Interviewer: The starting design is an 86-residue minibinder: SEELRREVGKELRDLWDEAVESLESGEFKVYLSKETARELRDFFRSIPREMFSNPEVLRSFAIIFSLLPPGSKYRKRGFEALARLQ

Its target is ribonuclease P protein component 1 from unclassified Candidatus Bathyarchaeota: MNITPFDITKNEFIGLDVRISKSHNKQLIGMSGRIIDETRNTLMLRQGSKMIRIPKDIVHLNMSIPFGKMIEVDGRSIVARPEDRIKMRVRRW

Computed backbone of the complex, before any changes:
């Protein structure tokens, strides 16, 4: 995967493969996909030809980060991070 | 430039070392344990300097620094370092 410095700071989660490991909505548990878009409160996952929108605050995600590392992320921790979005105004790198 | 990326990457590795040494386990929140933070520290210590210009390495830094508490000086400094890349 060719990742540019511009992509790193603007889209740190875009392109990561994730699996929902915990959710109050049991129908979500086990769903997996690649993050293709993100809003303040949601992630859009691509699963083959399907796209699903997942609220961040109702899931835990197993995220595959580079070099074979896997981390578990509470989706609530990535909701409402305006400070990071302001600081990540790097479109003009 | 590739040299700027290496410089930023090395700065991020050193900053993560500082964060792991300075932050208590509760400050990493439940979803990123102190153990995992140490494993990431050891991984970044083990790779060659040349690898720090690799976009996947830099992306890994962006991900892990985004998981630090919003008020953490380490999170702020990490994203300031990443912002130097254009």
């Amino acid at each position: 995967m060719n990742i540019t410095p511009f992509d790193i700071t603007k889209n740190e989660f875009i392109g990561l493969d994730v699996r929902i490991s915990k959710s109050h909505n049991k129908q979500l548990i086990g769903m997996s996909g690649r993050i293709i878009d993100e809003t303040r409160n949601t992630l859009m996952l691509r699963q083959g030809s399907k796209m699903i929108r997942i609220p961040k605050d109702i899931v835990h995600l197993n995220m595959s980060i580079p070099f074979g590392k896997m981390i578990e992320v509470d989706g609530r921790s990535i909701v409402a991070r305006p400070e990071d979005r302001i600081k990540m105004r790097v479109r003009r790198w | 430039s590739e040299e700027l990326r290496r410089e930023v990457g090395k700065e991020l590795r050193d900053l993560w070392d500082e964060a792991v040494e300075s932050l208590e386990s509760g400050e990493f929140k439940v979803y990123l344990s102190k153990e995992t933070a140490r494993e990431l520290r050891d991984f970044f210590r083990s790779i060659p300097r040349e690898m720090f210009s690799n976009p996947e390495v830099l992306r890994s830094f962006a991900i892990i620094f985004s998981l630090l508490p919003p008020g953490s000086k380490y999170r702020k400094r990490g994203f300031e370092a990443l912002a130097r890349l254009q």

How does the binder sit?

Designer: Its second and third helices gather around target P66 and F67, with binder I63 against target L16 and I65. The fourth helix reaches target D84 and M88. All structures and outcomes here are computed predictions about the interface, not measurements.

Interviewer: The first trial changes the binder by M51→Q and E56→D. Both original residues touch target F67. How is recognition affected?

Designer: Predicted recognition improves greatly, making this the incumbent, the design that further changes build on. Both positions keep their contacts, and binder E39 gains a salt bridge to target K69. Neither change can be credited alone.

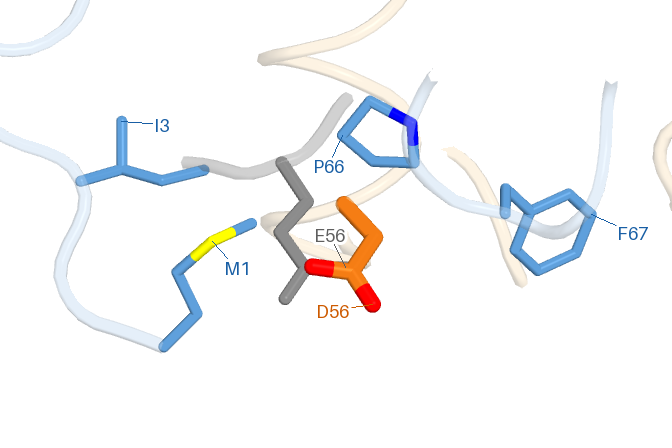
E56→D near target P66 and F67, with the old side chain gray, the new orange and target residues blue. Throughout, dashed lines are the polar contacts of just the one model drawn; the text goes by what most predictions agree on, which may be fewer bonds.

Interviewer: Next come S60→F and G71→T. Serine hydrogen-bonds to target P66's backbone; glycine has no steady contact. Is affinity lost?

Designer: Yes, predicted affinity falls sharply, so the incumbent stays. Phenylalanine meets target I65 and P66, but binder Y31 and E39 lose contacts. The ring may be too bulky here.

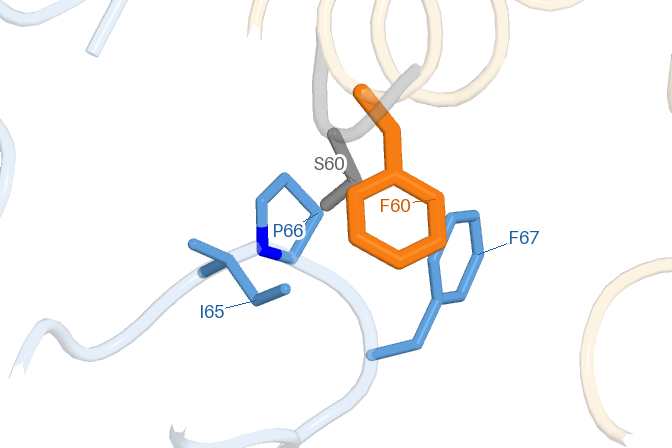
S60→F beside target I65, P66 and F67.

Interviewer: S60→A replaces that same serine, and S66→N replaces one touching target E12 and F13. Gain, loss or neutral?

Designer: A predicted gain, and both carry forward. Alanine rests on target P66, asparagine retains serine's hydrogen bond to target E12, and binder T36 gains one to target E72's backbone. Position 60 apparently can do without its hydroxyl.

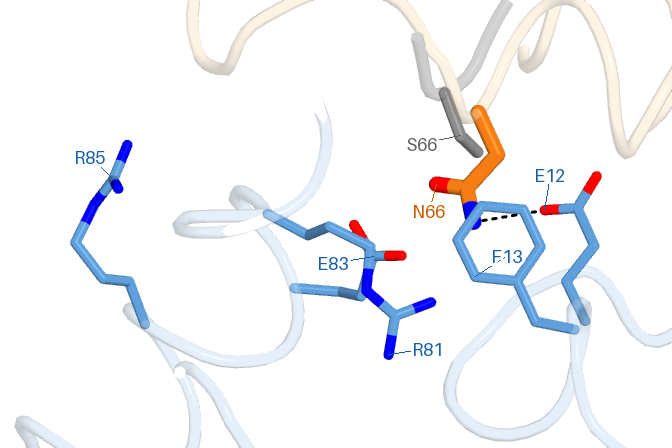
S66→N beside target E12, F13 and R85.

Interviewer: L58→R and F79→D replace residues that graze the target, at P5 and at I8 and E12 respectively. Stronger, weaker or unchanged?

Designer: About unchanged in the prediction, so the incumbent holds. The pose shifts, and neither new residue finds a steady partner. Those light contacts probably contribute little.

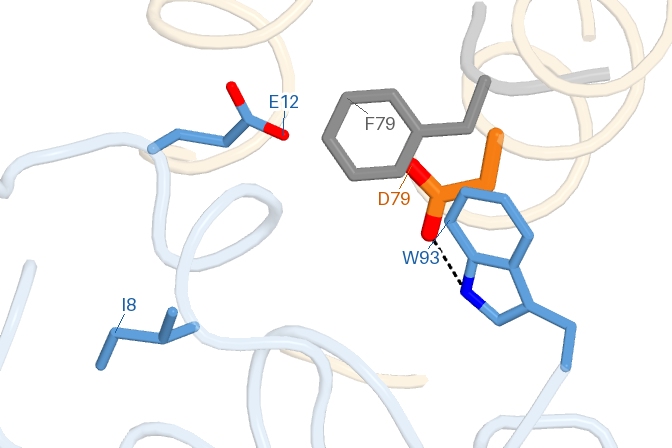
F79→D with target I8, E12 and W93.

Interviewer: What do R75→K and R84→M do to recognition? Neither fourth-helix arginine has a steady contact in the incumbent.

Designer: Modelled recognition suffers, and both are dropped. The replacements make no steady contact either, but the binder moves and its T36 loses the backbone hydrogen bond. Local contacts don't explain why.

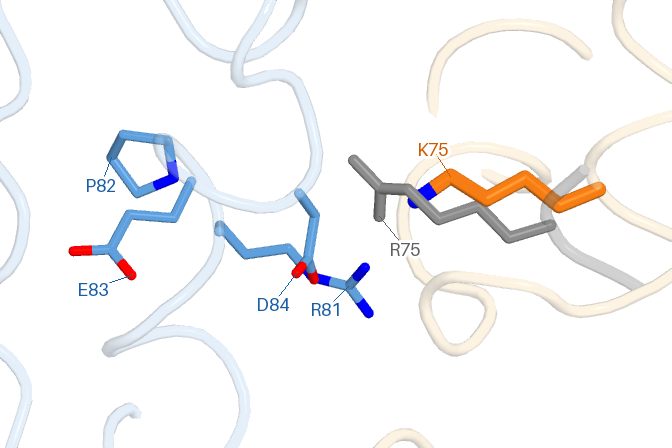
R75→K near target R81 and D84.

Interviewer: Does R75→F with F79→M cost affinity? The arginine is unengaged, and the old phenylalanine brushes target I8 and E12.

Designer: No, predicted affinity rises, giving a new incumbent. Binder F75 lies against target R85, the methionine grazes target R89, and binder P70 gains contact with target D84. Aromatic rings pack well against arginine, which may explain the benefit.

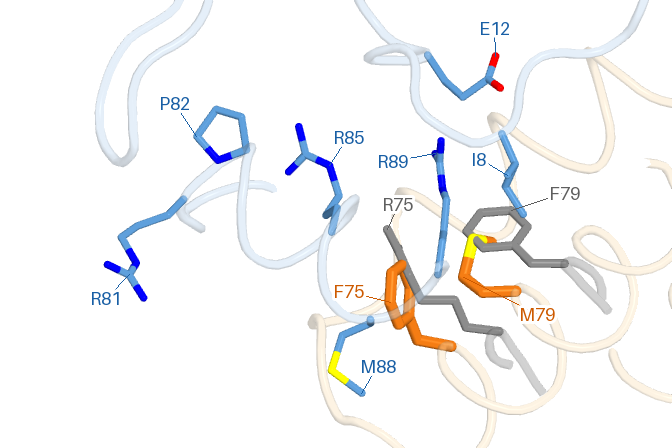
R75→F and F79→M with target I8, E12, R85 and R89.

Interviewer: A60→G removes the methyl on target P66, and F75→R removes the ring on target R85. How would you label that?

Designer: A large predicted loss, so neither stays. Glycine only skims target P66, arginine has no steady partner, and the pose shifts. Glycine may loosen the helix, while arginine may be repelled by target R85.

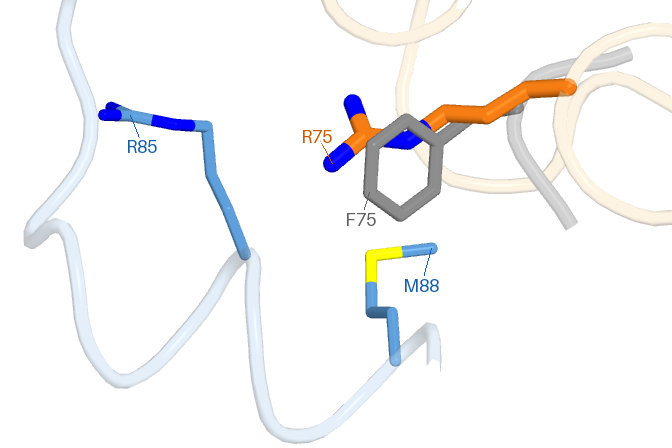
F75→R near target R85 and M88.

Interviewer: Where would you sort L32→F with F75→E? The loop leucine lightly touches target S77, and the ring lies on target R85.

Designer: A much weaker binder, by prediction, and it is discarded. Binder F32 has no steady contact, and glutamate hardly reaches target R85. Opposite charge seems a poor substitute for ring packing, though the loop change could also matter.

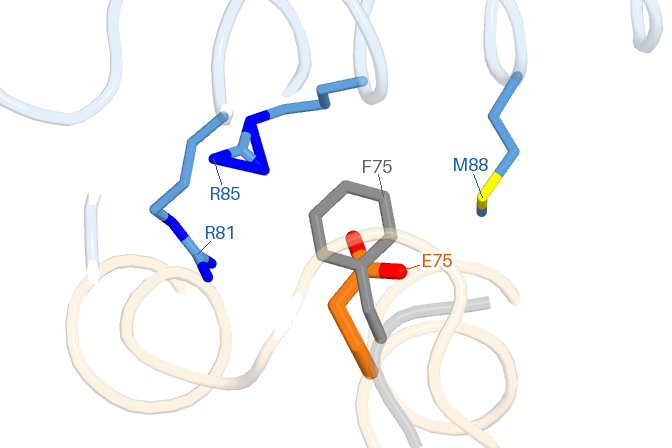
F75→E near target R81, R85 and M88.

Interviewer: How does recognition respond to K10→L and Q51→M? The first-helix lysine has no target partner, and the loop glutamine now just brushes target F67.

Designer: Predicted recognition suffers badly; the incumbent remains. Methionine packs against target F67, but the pose moves and binder N66 and P70 lose packing. This fits a preference for glutamine at 51, without isolating it.

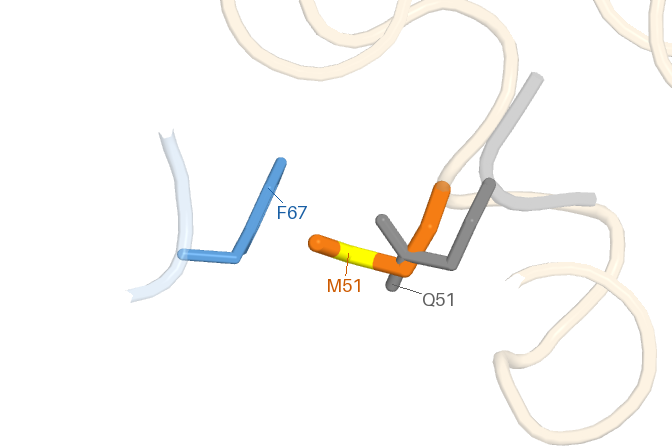
Q51→M beside target F67.

Interviewer: Take L82→R and R84→H. Leucine sits against target F6, while the old arginine is unengaged. Does affinity drop?

Designer: Yes, computed affinity drops steeply, and the pair is rejected. Binder R82 meets target I8 instead, and the shifted binder loses its T36 hydrogen bond. A charged side chain probably suits this hydrophobic patch poorly.

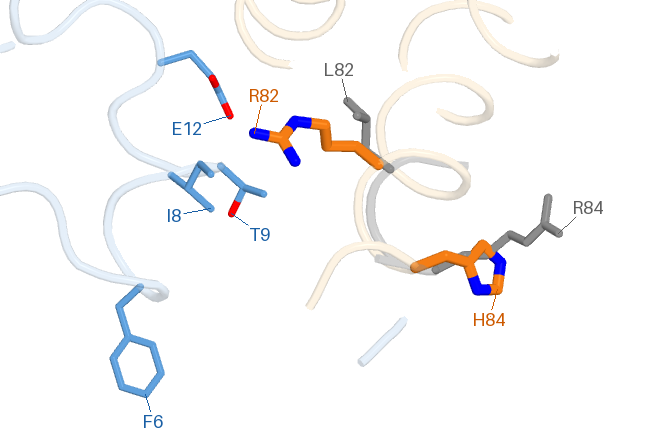
L82→R and R84→H with target F6, I8 and T9.

Interviewer: R49→E alters a loop residue with no steady contact, and D56→E lengthens one now skimming target P66 and F67. Gain, loss or neutral?

Designer: Neutral, as modelled, so the incumbent stands. Binder E56 packs against both and hydrogen-bonds to target F67's backbone. Extra contacts need not bring a benefit, and either acid seems acceptable here.

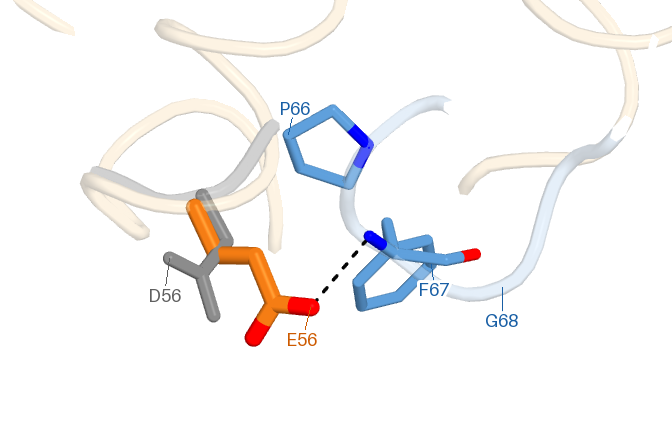
D56→E beside target P66, F67 and G68.

Interviewer: With E39→L and P55→D, the glutamate bridging to target K69 goes, along with a proline lacking steady contact. Stronger, weaker or the same?

Designer: Far weaker in the prediction, so neither is kept. Leucine finds no partner, aspartate grazes target I3, and the pose shifts. Losing the salt bridge is a plausible cause.

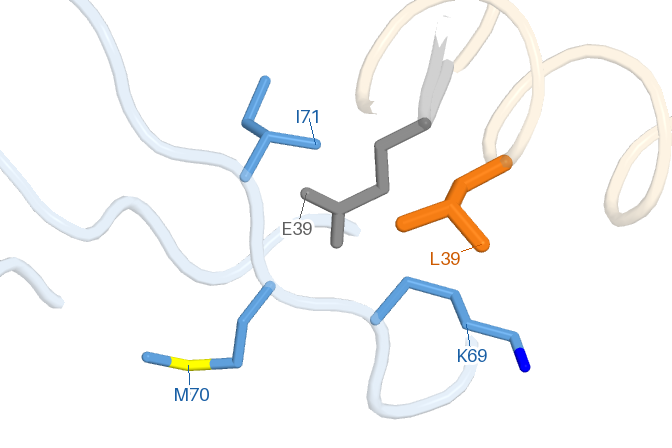
E39→L near target K69, M70 and I71.

Interviewer: Help me understand recognition after I47→M and E80→S. The loop isoleucine touches target F67; the glutamate has no steady contact.

Designer: Recognition is predicted to suffer greatly, leaving the incumbent in place. Neither replacement engages the target, and binder Y31, T36 and E39 lose contacts as the pose moves. Branched isoleucine may fit against target F67 better than flexible methionine.

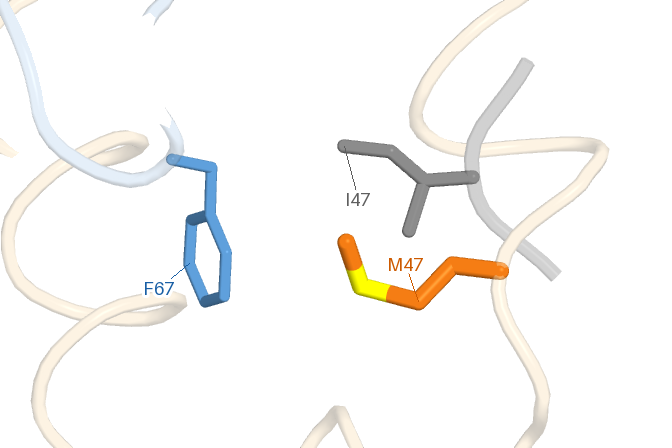
I47→M near target F67.

Interviewer: V30→T, in a loop, and I64→A, in the third helix, replace residues without steady target contacts. Is affinity lost?

Designer: No, expected affinity increases, and this becomes the incumbent. Neither new residue engages the target. Binder D56 gains packing against target P66 while binder A60 loses it. The contacts offer no clear explanation.

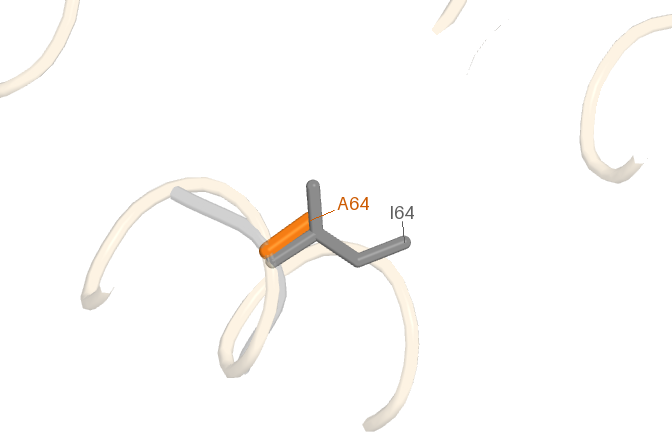
I64→A, with no target residue close enough to draw.

Interviewer: How would you label I63→E with A83→E? Isoleucine nestles among target E12, L16, I65 and P66, and alanine touches target I8.

Designer: A large predicted loss, and both are dropped. The variant cannot be placed reliably, so its contacts are unknown. Burying a negative charge among hydrophobic residues and beside target E12 is probably costly, though either change could contribute.

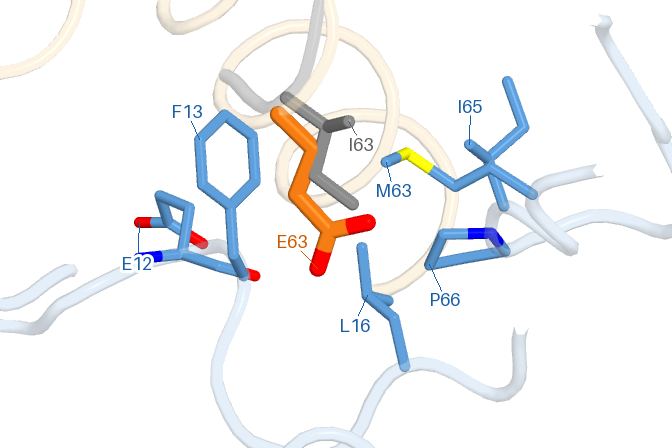
I63→E laid onto the earlier design's pose, among target E12, L16, I65 and P66.

Interviewer: Q51→N shortens a residue touching target F67, and F75→L replaces the ring on target R85. Stronger, weaker or unchanged?

Designer: Weaker, as computed, so the incumbent holds. Asparagine still touches target F67, but leucine makes no steady contact. That suggests hydrophobicity alone is insufficient at position 75.

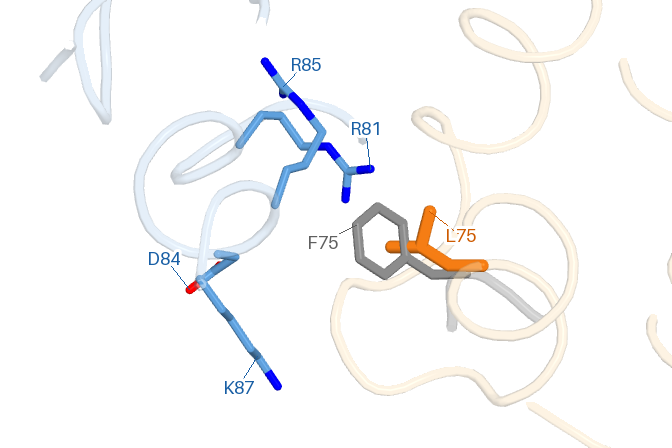
F75→L near target R81, D84 and R85.

Interviewer: What happens to recognition with Y31→G and K76→R? The loop tyrosine lies against target R76 and S77; the lysine has no steady partner.

Designer: Predicted recognition declines, and neither carries forward. Glycine only brushes target S77, and the binder's new arginine is unengaged. Losing tyrosine's broad surface is the likelier cause.

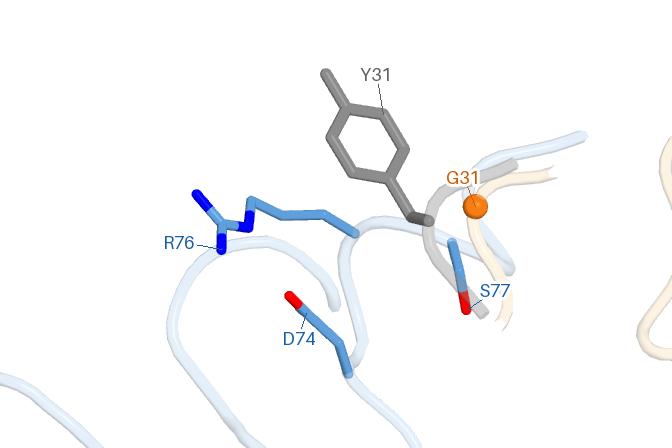
Y31→G near target D74, R76 and S77.

Interviewer: Which design comes out best overall?

Designer: The one carrying V30→T, M51→Q, E56→D, S60→A, I64→A, S66→N, R75→F and F79→M, predicted to bind far better than the start: SEELRREVGKELRDLWDEAVESLESGEFKTYLSKETARELRDFFRSIPREQFSNPDVLRAFAIAFNLLPPGSKYFKRGMEALARLQ

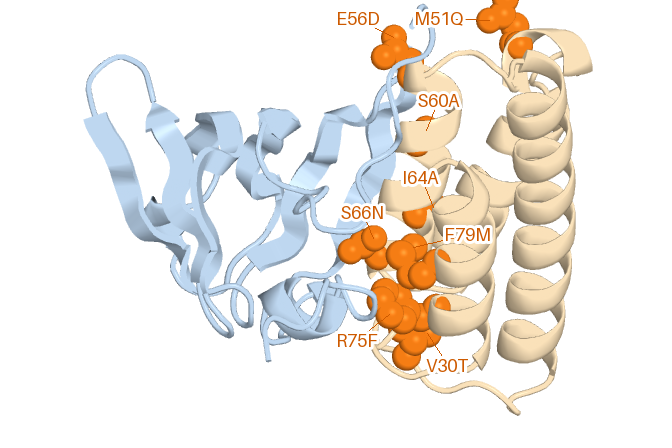
The final complex, with the target pale blue, the binder pale orange and side chains differing from the start as orange spheres.

Interviewer: What does this target want from a binder?

Designer: Since the changes come in pairs, individual preferences are inferences. The predictions favor hydrophobic packing: binder I63 against target L16 and I65, binder I47 against target F67, and binder L82 against target F6. They favor aromatic rings on arginines, with binder Y31 at target R76 and binder F75 at target R85. The favored polar anchors are binder E39's salt bridge to target K69 and binder T36's hydrogen bond to target E72's backbone.

Elsewhere on the binder, they lean toward glutamine at 51, alanine at 60 and asparagine at 66, and accept either acid at 56. They disfavor charge at 63, 75 or 82, glycine at 31, and either a bulky ring or glycine at 60.